Designing a minibinder for an ArsR family transcriptional regulator

The starting design is a 63-residue minibinder that lays its second and third helices against a mostly helical surface of the target, an ArsR family transcriptional regulator from Planctomycetia.

Target sequence: MVNRLRNTSHFGSSDKNSSRPSGGVVKDLAQLFKLLADETRLRILDMLGARKELCVRDLWERLGQSQPAVSHHLGLLRTAGLVDTRHEGKHIYYRIDRERFEQLMAMIQQTRVGSQVLAPGESEEVES

Starting design: MMSKEELLEKLRKGSPRDQLLYEIMLYEDAGKEYAENPTDDAFQKVIENLERVEEAIRKLINQ

Backbone model:
């Protein structure tokens, strides 16, 4: 008798949508840059770039905006995979996902290289 | 009066996050130009702006 109870209707069955902000979440650079072109979101990233992590309450106080507005921006950043969270008791801490940013910058570089077919210097830039 | 060009100049001279916003705006403008008229020159502008956006991102997150 196979009797492993799995509470399937909660989070265990949404594996395809759950984790990877690879190609499916941030499909192209234009979508990503639209996310980054916001003053509040850039201020959040600026503060997190200067520190290892910040409690969400500190972010609310430092930004001087309403808590729902700041939490909305944090949600957008988290859904795009640009920030990550850590729970400690009732506190939520945010930090930059540096691995994700390295992936995004590698994608930018690959787009530049792959798009150089018609670059002005394409003809004979072979210099060894 | 106060124009988009004056806003862009303020962003260009501003903080690292202002500079990232500036570069993204230029990238979006270059992308729209290319979509409307896909010439080699317009494409090269998109590529050049993309390089500057990457550098501005690095400045922002690696403080």
């Amino acid at each position: 008798m196979v009797n492993r109870l799995r509470n399937t209707s909660h989070f265990g069955s949404s594996d395809k949508n759950s984790s990877r902000p690879s190609g499916g979440v941030v499909k192209d650079l234009a979508q990503l840059f639209k996310l980054l072109a916001d003053e509040t979101r850039l201020r959040i990233l600026d503060m997190l770039g200067a520190r290892k992590e910040l409690c969400v309450r500190d972010l609310w106080e430092r930004l001087g905006q309403s808590q729902p507005a700041v939490s909305h921006h944090l949600g957008l950043l988290r859904t795009a995979g640009l920030v990550d969270t850590r729970h400690e008791g009732k506190h939520i801490y945010y930090r930059i996902d540096r691995e994700r940013f390295e992936q995004l910058m590698a994608m930018i570089q690959q787009t530049r290289v792959g798009s150089q077919v018609l670059a002005p210097g394409e003809s004979e830039e072979v210099e060894s | 009066m106060m124009s988009k060009e004056e806003l862009l100049e303020k962003l260009r001279k501003g903080s690292p996050r202002d500079q990232l916003l500036y570069e993204i705006m230029l990238y979006e403008d270059a992308g729209k130009e290319y979509a409307e008229n896909p010439t080699d020159d317009a494409f090269q502008k998109v590529i050049e702006n993309l390089e500057r956006v990457e550098e501005a991102i690095r400045k922002l997150i690696n403080q």

Binder helix 2 runs past target F33, L36, A37, L42 and D46. Helix 3 follows the target from S115 toward F101, and the binder's tail reaches target R98 and D46.

All structures here are computed, so every effect on binding is a prediction rather than a measurement. Each candidate makes one or more swaps in the template, meaning the best binder so far.

Candidate 1. How would you characterise the effect of V53H on binding? Prediction: very unfavourable. Binder V53, in helix 3, rests against target F33, whereas the histidine version cannot be placed on the target with confidence. A bulkier, more polar ring probably fits poorly beside this hydrophobic side chain. The starting design remains the template.

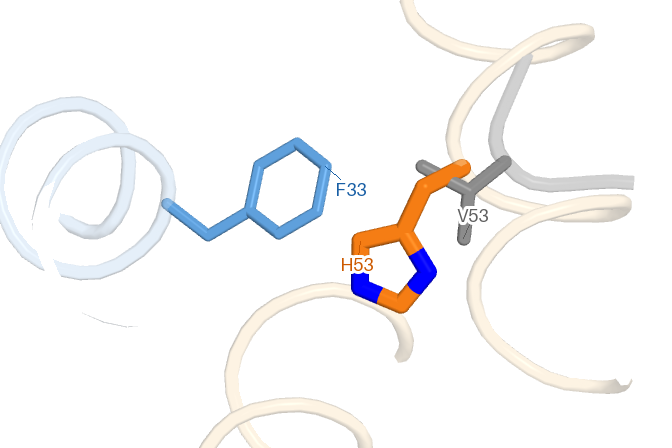
V53H beside target F33, with the old side chain in gray, the new one in orange and the target in blue. In every panel, a dashed line is a polar contact in that particular model; the text goes by what most predictions agree on, which may be fewer bonds.

Candidate 2. Does N49Q weaken or strengthen the binder's grip? Prediction: it weakens it. The swap lengthens an amide side chain in helix 3 by one carbon. Neither version makes steady contact with the target, yet the binder shifts its pose. The contacts leave the loss unexplained, and N49 stays.

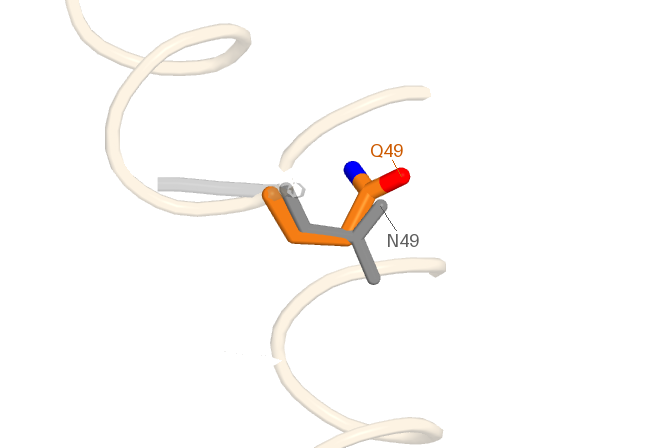
N49Q, with the old binder laid onto the new pose and no target residue near enough to draw.

Candidate 3. Is E51R an upgrade over the template? Prediction: no, it is a downgrade. Binder E51, in helix 3, lies against target R112 and forms a salt bridge with it. With arginine there, no reliable pose emerges. Reversing the charge presumably turns attraction into repulsion, and the swap is dropped.

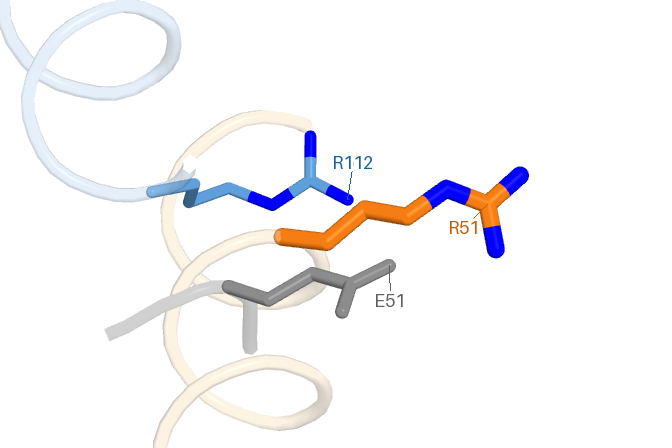
E51R and target R112.

Candidate 4. What impact does V46I have on binding strength? Prediction: it increases. Neither valine nor isoleucine at this helix 3 position touches the target consistently, but farther along the helix, binder I57 gains contact with target L104. The extra carbon may adjust how the helix sits, though the contacts do not establish that. V46I joins the template.

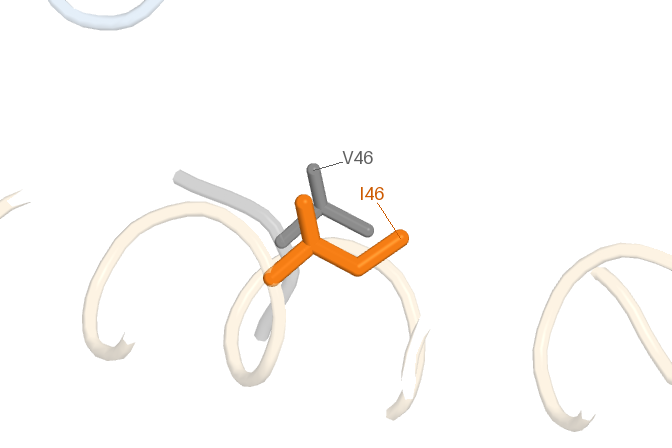
V46I, with no target residue close enough to be shown.

Candidate 5. Would Y27L/E54Y make a stronger or weaker binder? Prediction: much weaker. In the template, Y27 of helix 2 leans on target F33, while E54 of helix 3 lies along target M105, I108 and Q109 and hydrogen-bonds to Q109. The double variant has no dependable pose. One swap removes an aromatic ring and the other replaces an acid with a bulky ring, and this candidate alone cannot divide the blame. Neither is kept.

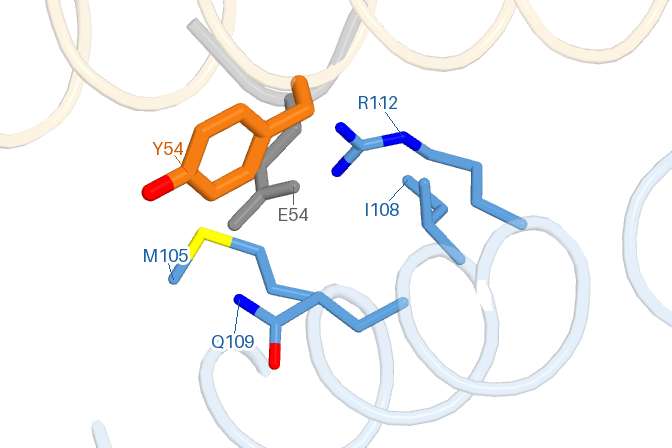
E54Y with target M105, I108, Q109 and R112, the variant laid onto the earlier design's pose.

Candidate 6. How does binding shift, if at all, with I47Q? Prediction: it shifts upward. Binder I47, in helix 3, sits against target R112. Glutamine keeps that contact, and a backbone hydrogen bond to R112 appears. A polar amide may be a better neighbour for the charged arginine than a purely hydrocarbon side chain. The template now carries V46I/I47Q.

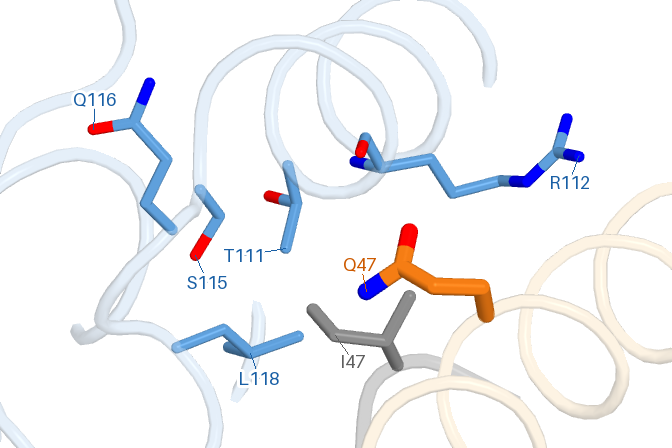
I47Q among target T111, R112, S115, Q116 and L118.

Candidate 7. How would you describe the effect of V53I? Prediction: neutral, with binding about the same. Isoleucine meets target F33 just as valine does and finds no new partner. Set beside the histidine result, this suggests that the site tolerates a little more bulk if the side chain stays aliphatic. The template keeps V53.

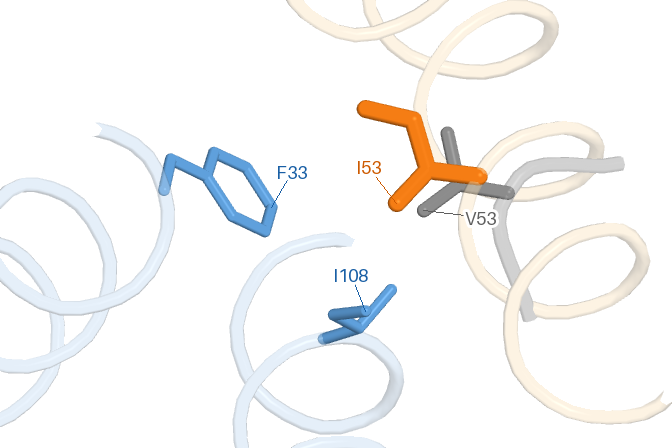
V53I near target F33 and I108.

Candidate 8. Does Q47L loosen or tighten the binder's hold? Prediction: it loosens it. Leucine retains both the contact and the backbone hydrogen bond with target R112, and even reaches target Q116. That bond alone therefore cannot explain the advantage of glutamine. Since both isoleucine and leucine fare worse, polarity is the likelier reason. Q47 stays.

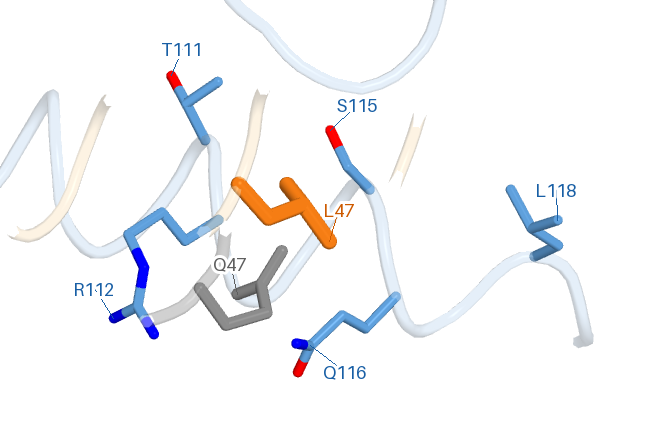
Q47L among target T111, R112, S115, Q116 and L118.

Candidate 9. Is Q63E an improvement on the template? Prediction: no, it is a step down. Q63, the binder's last residue, hydrogen-bonds to both the backbone and side chain of target D46 and nestles against target G49 and A50. Glutamate holds none of these contacts steadily. It lacks the amide's hydrogen-bond donor and brings a negative charge toward an aspartate, which probably releases the tail. Q63 is retained.

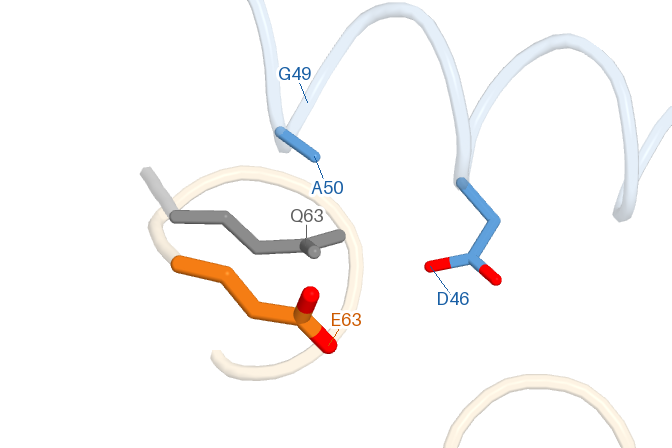
Q63E with target D46, G49 and A50.

Candidate 10. What does L50A do to binding strength? Prediction: it decreases sharply. From helix 3, binder L50 reaches target F33, I108, T111 and R112. Alanine touches only R112, and binder E54 also loses its contact with target I108. A methyl group seems too small to fill this largely hydrophobic space, so L50 remains.

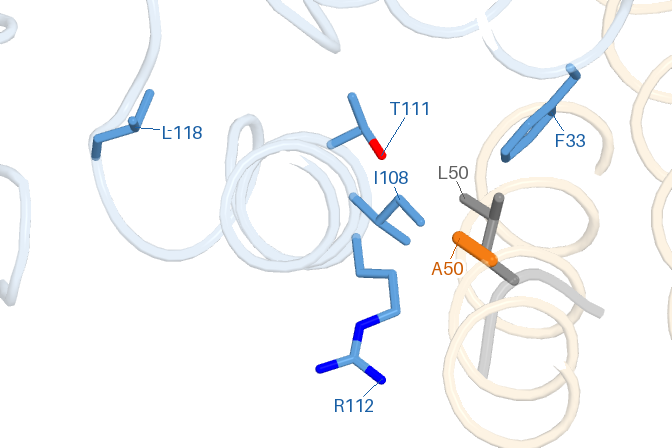
L50A amid target F33, I108, T111, R112 and L118.

Candidate 11. With R17E, would you expect a stronger or weaker binder? Prediction: far weaker. Binder R17, in helix 2, lies against target L42, R43 and D46, forming a salt bridge with D46 despite the nearby positive charge of R43. Glutamate still touches L42 and D46, but loses R43 and sets acid beside acid. Repulsion from D46 is the likely cost, and the swap is discarded.

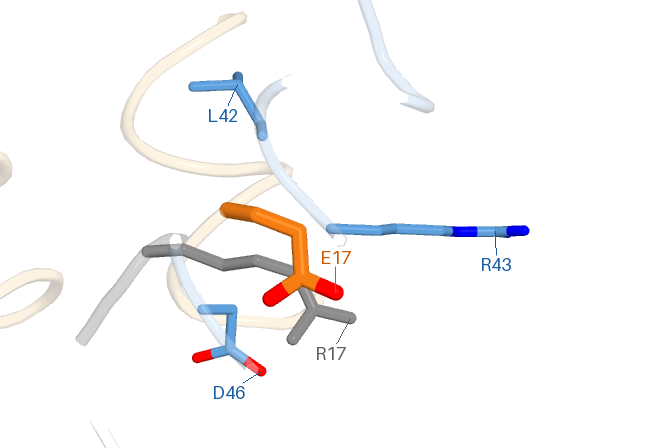
R17E facing target L42, R43 and D46.

Candidate 12. Which way does binding move, if at all, with Y27L alone? Prediction: it stays about level. Leucine takes over the tyrosine's contact with target F33, and binder L21 gains contact with target L42. An aromatic ring appears unnecessary here. This points to E54Y as the main problem in candidate 5, although the template has since gained I47Q. With no clear benefit from the swap, Y27 stays.

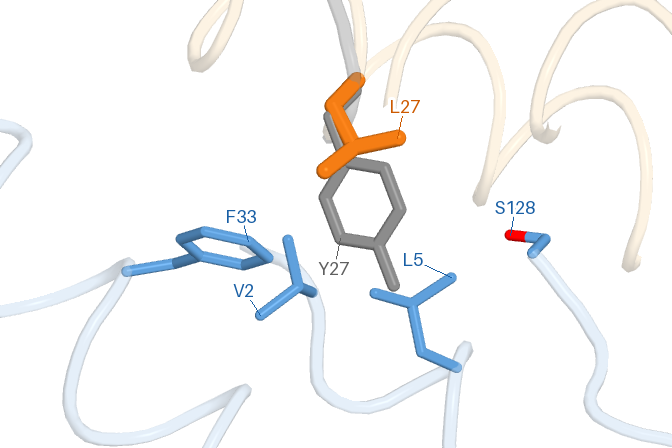
Y27L with target V2, L5, F33 and S128, the old binder laid onto the new pose.

Candidate 13. How would you characterise the effect of R17K/L26V? Prediction: favourable, as binding improves. Binder K17 still lies against target L42, R43 and D46, but without arginine's salt bridge to D46 or its close approach to the like charge of R43. Position 26, also in helix 2, has no steady target contact before or after, while binder L21 picks up target L42. Lysine may ease repulsion while keeping a positive charge near D46, but neither swap is tested alone, so the credit belongs to the pair. Both enter the template.

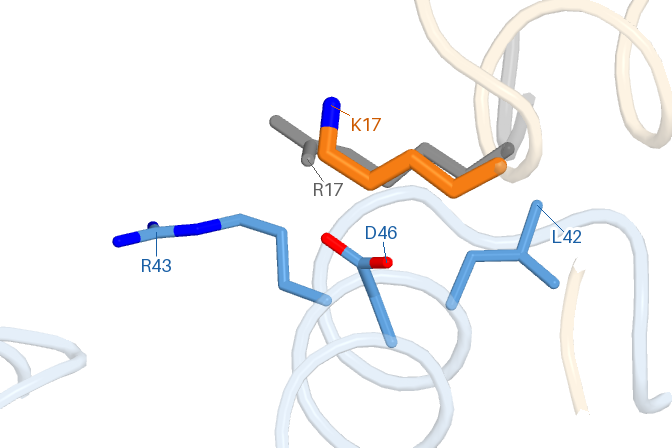
R17K facing target L42, R43 and D46.

Candidate 14. Does L50S strengthen or weaken the grip? Prediction: it weakens it greatly. Serine touches and hydrogen-bonds to target R112 but gives up leucine's contacts with target F33, I108 and T111. Elsewhere, binder Y34, F43 and I46 meet target V117, and F43 leaves target S115. The new contacts apparently cannot replace the lost hydrophobic packing. L50 is kept.

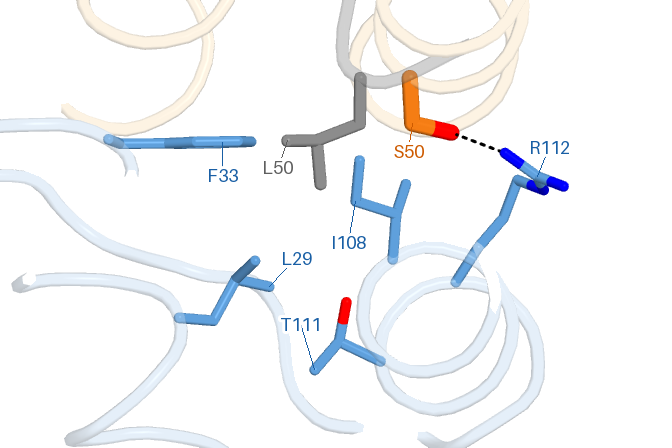
L50S amid target L29, F33, I108, T111 and R112.

Candidate 15. Is L20A/L50D an upgrade on the template? Prediction: no, it is a large downgrade. Shortening binder L20, in helix 2, removes its contact with target L42. Binder D50 forms a salt bridge with target R112 but no longer reaches F33, I108 or T111.

The pose also moves. Binder K17 trades its packing against target L42 and R43 for a salt bridge with D46, and binder L21 leaves target A37, while binder I24 and Y27 meet target L42 and I108, respectively. The loss fits the other results at position 50, but the share due to L20A is unknown. Neither swap is carried forward.

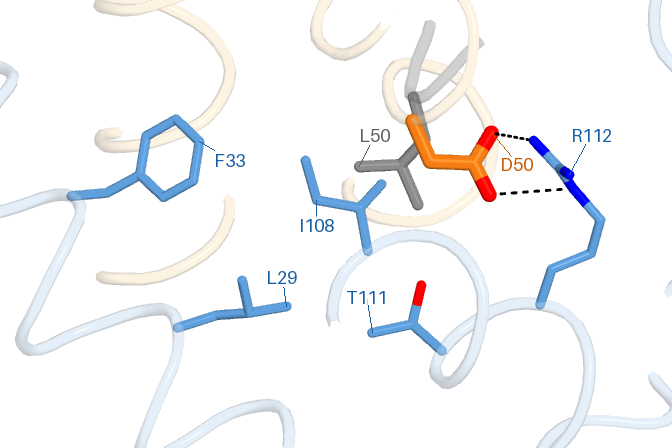
L50D amid target L29, F33, I108, T111 and R112.

Candidate 16. What is the impact of Y27K on binding strength? Prediction: it falls steeply. Binder Y27 rests on target F33, and with lysine in its place the model finds no convincing arrangement. Since leucine is tolerated, the trouble is more likely a charge beside a hydrophobic patch than the missing ring. The template is unchanged.

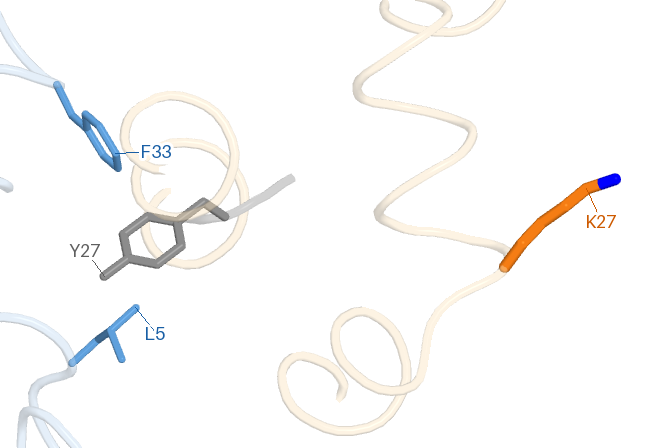
Y27K with target L5 and F33, the variant laid onto the earlier design's pose.

The best design overall is candidate 13, which differs from the start by R17K/L26V/V46I/I47Q. It is predicted to bind far better than the starting design, and its interface is modelled with confidence.

Final design: MMSKEELLEKLRKGSPKDQLLYEIMVYEDAGKEYAENPTDDAFQKIQENLERVEEAIRKLINQ

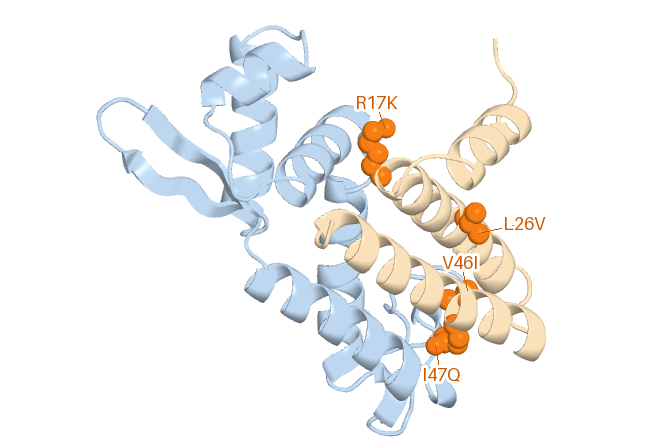
The whole final complex, with the target in pale blue, the binder in pale orange and the side chains that differ from the start as orange spheres.

What does this target want from a binder? The predictions favor hydrophobic cover around target F33 and I108. Binder position 50 does best with leucine, and every smaller or polar replacement tried fares far worse, even when it bonds to target R112. Position 53 accepts valine or isoleucine but not histidine, and position 27 accepts tyrosine or leucine but not lysine. Binder L20, L21, I24, I57, L60 and I61 extend the modelled hydrophobic surface, though none is tested alone.

Around that surface, the predictions favor matched polar groups. Beside target R112, they prefer glutamate to arginine at binder position 51, and glutamine to an aliphatic residue at 47. Near target D46, they prefer a positive side chain at 17 and a neutral amide at 63, with acids to be avoided at both. They also support keeping binder E54 against target Q109 rather than introducing tyrosine. Away from direct contact, the predictions favor I46 and N49, and V26 as tested together with K17.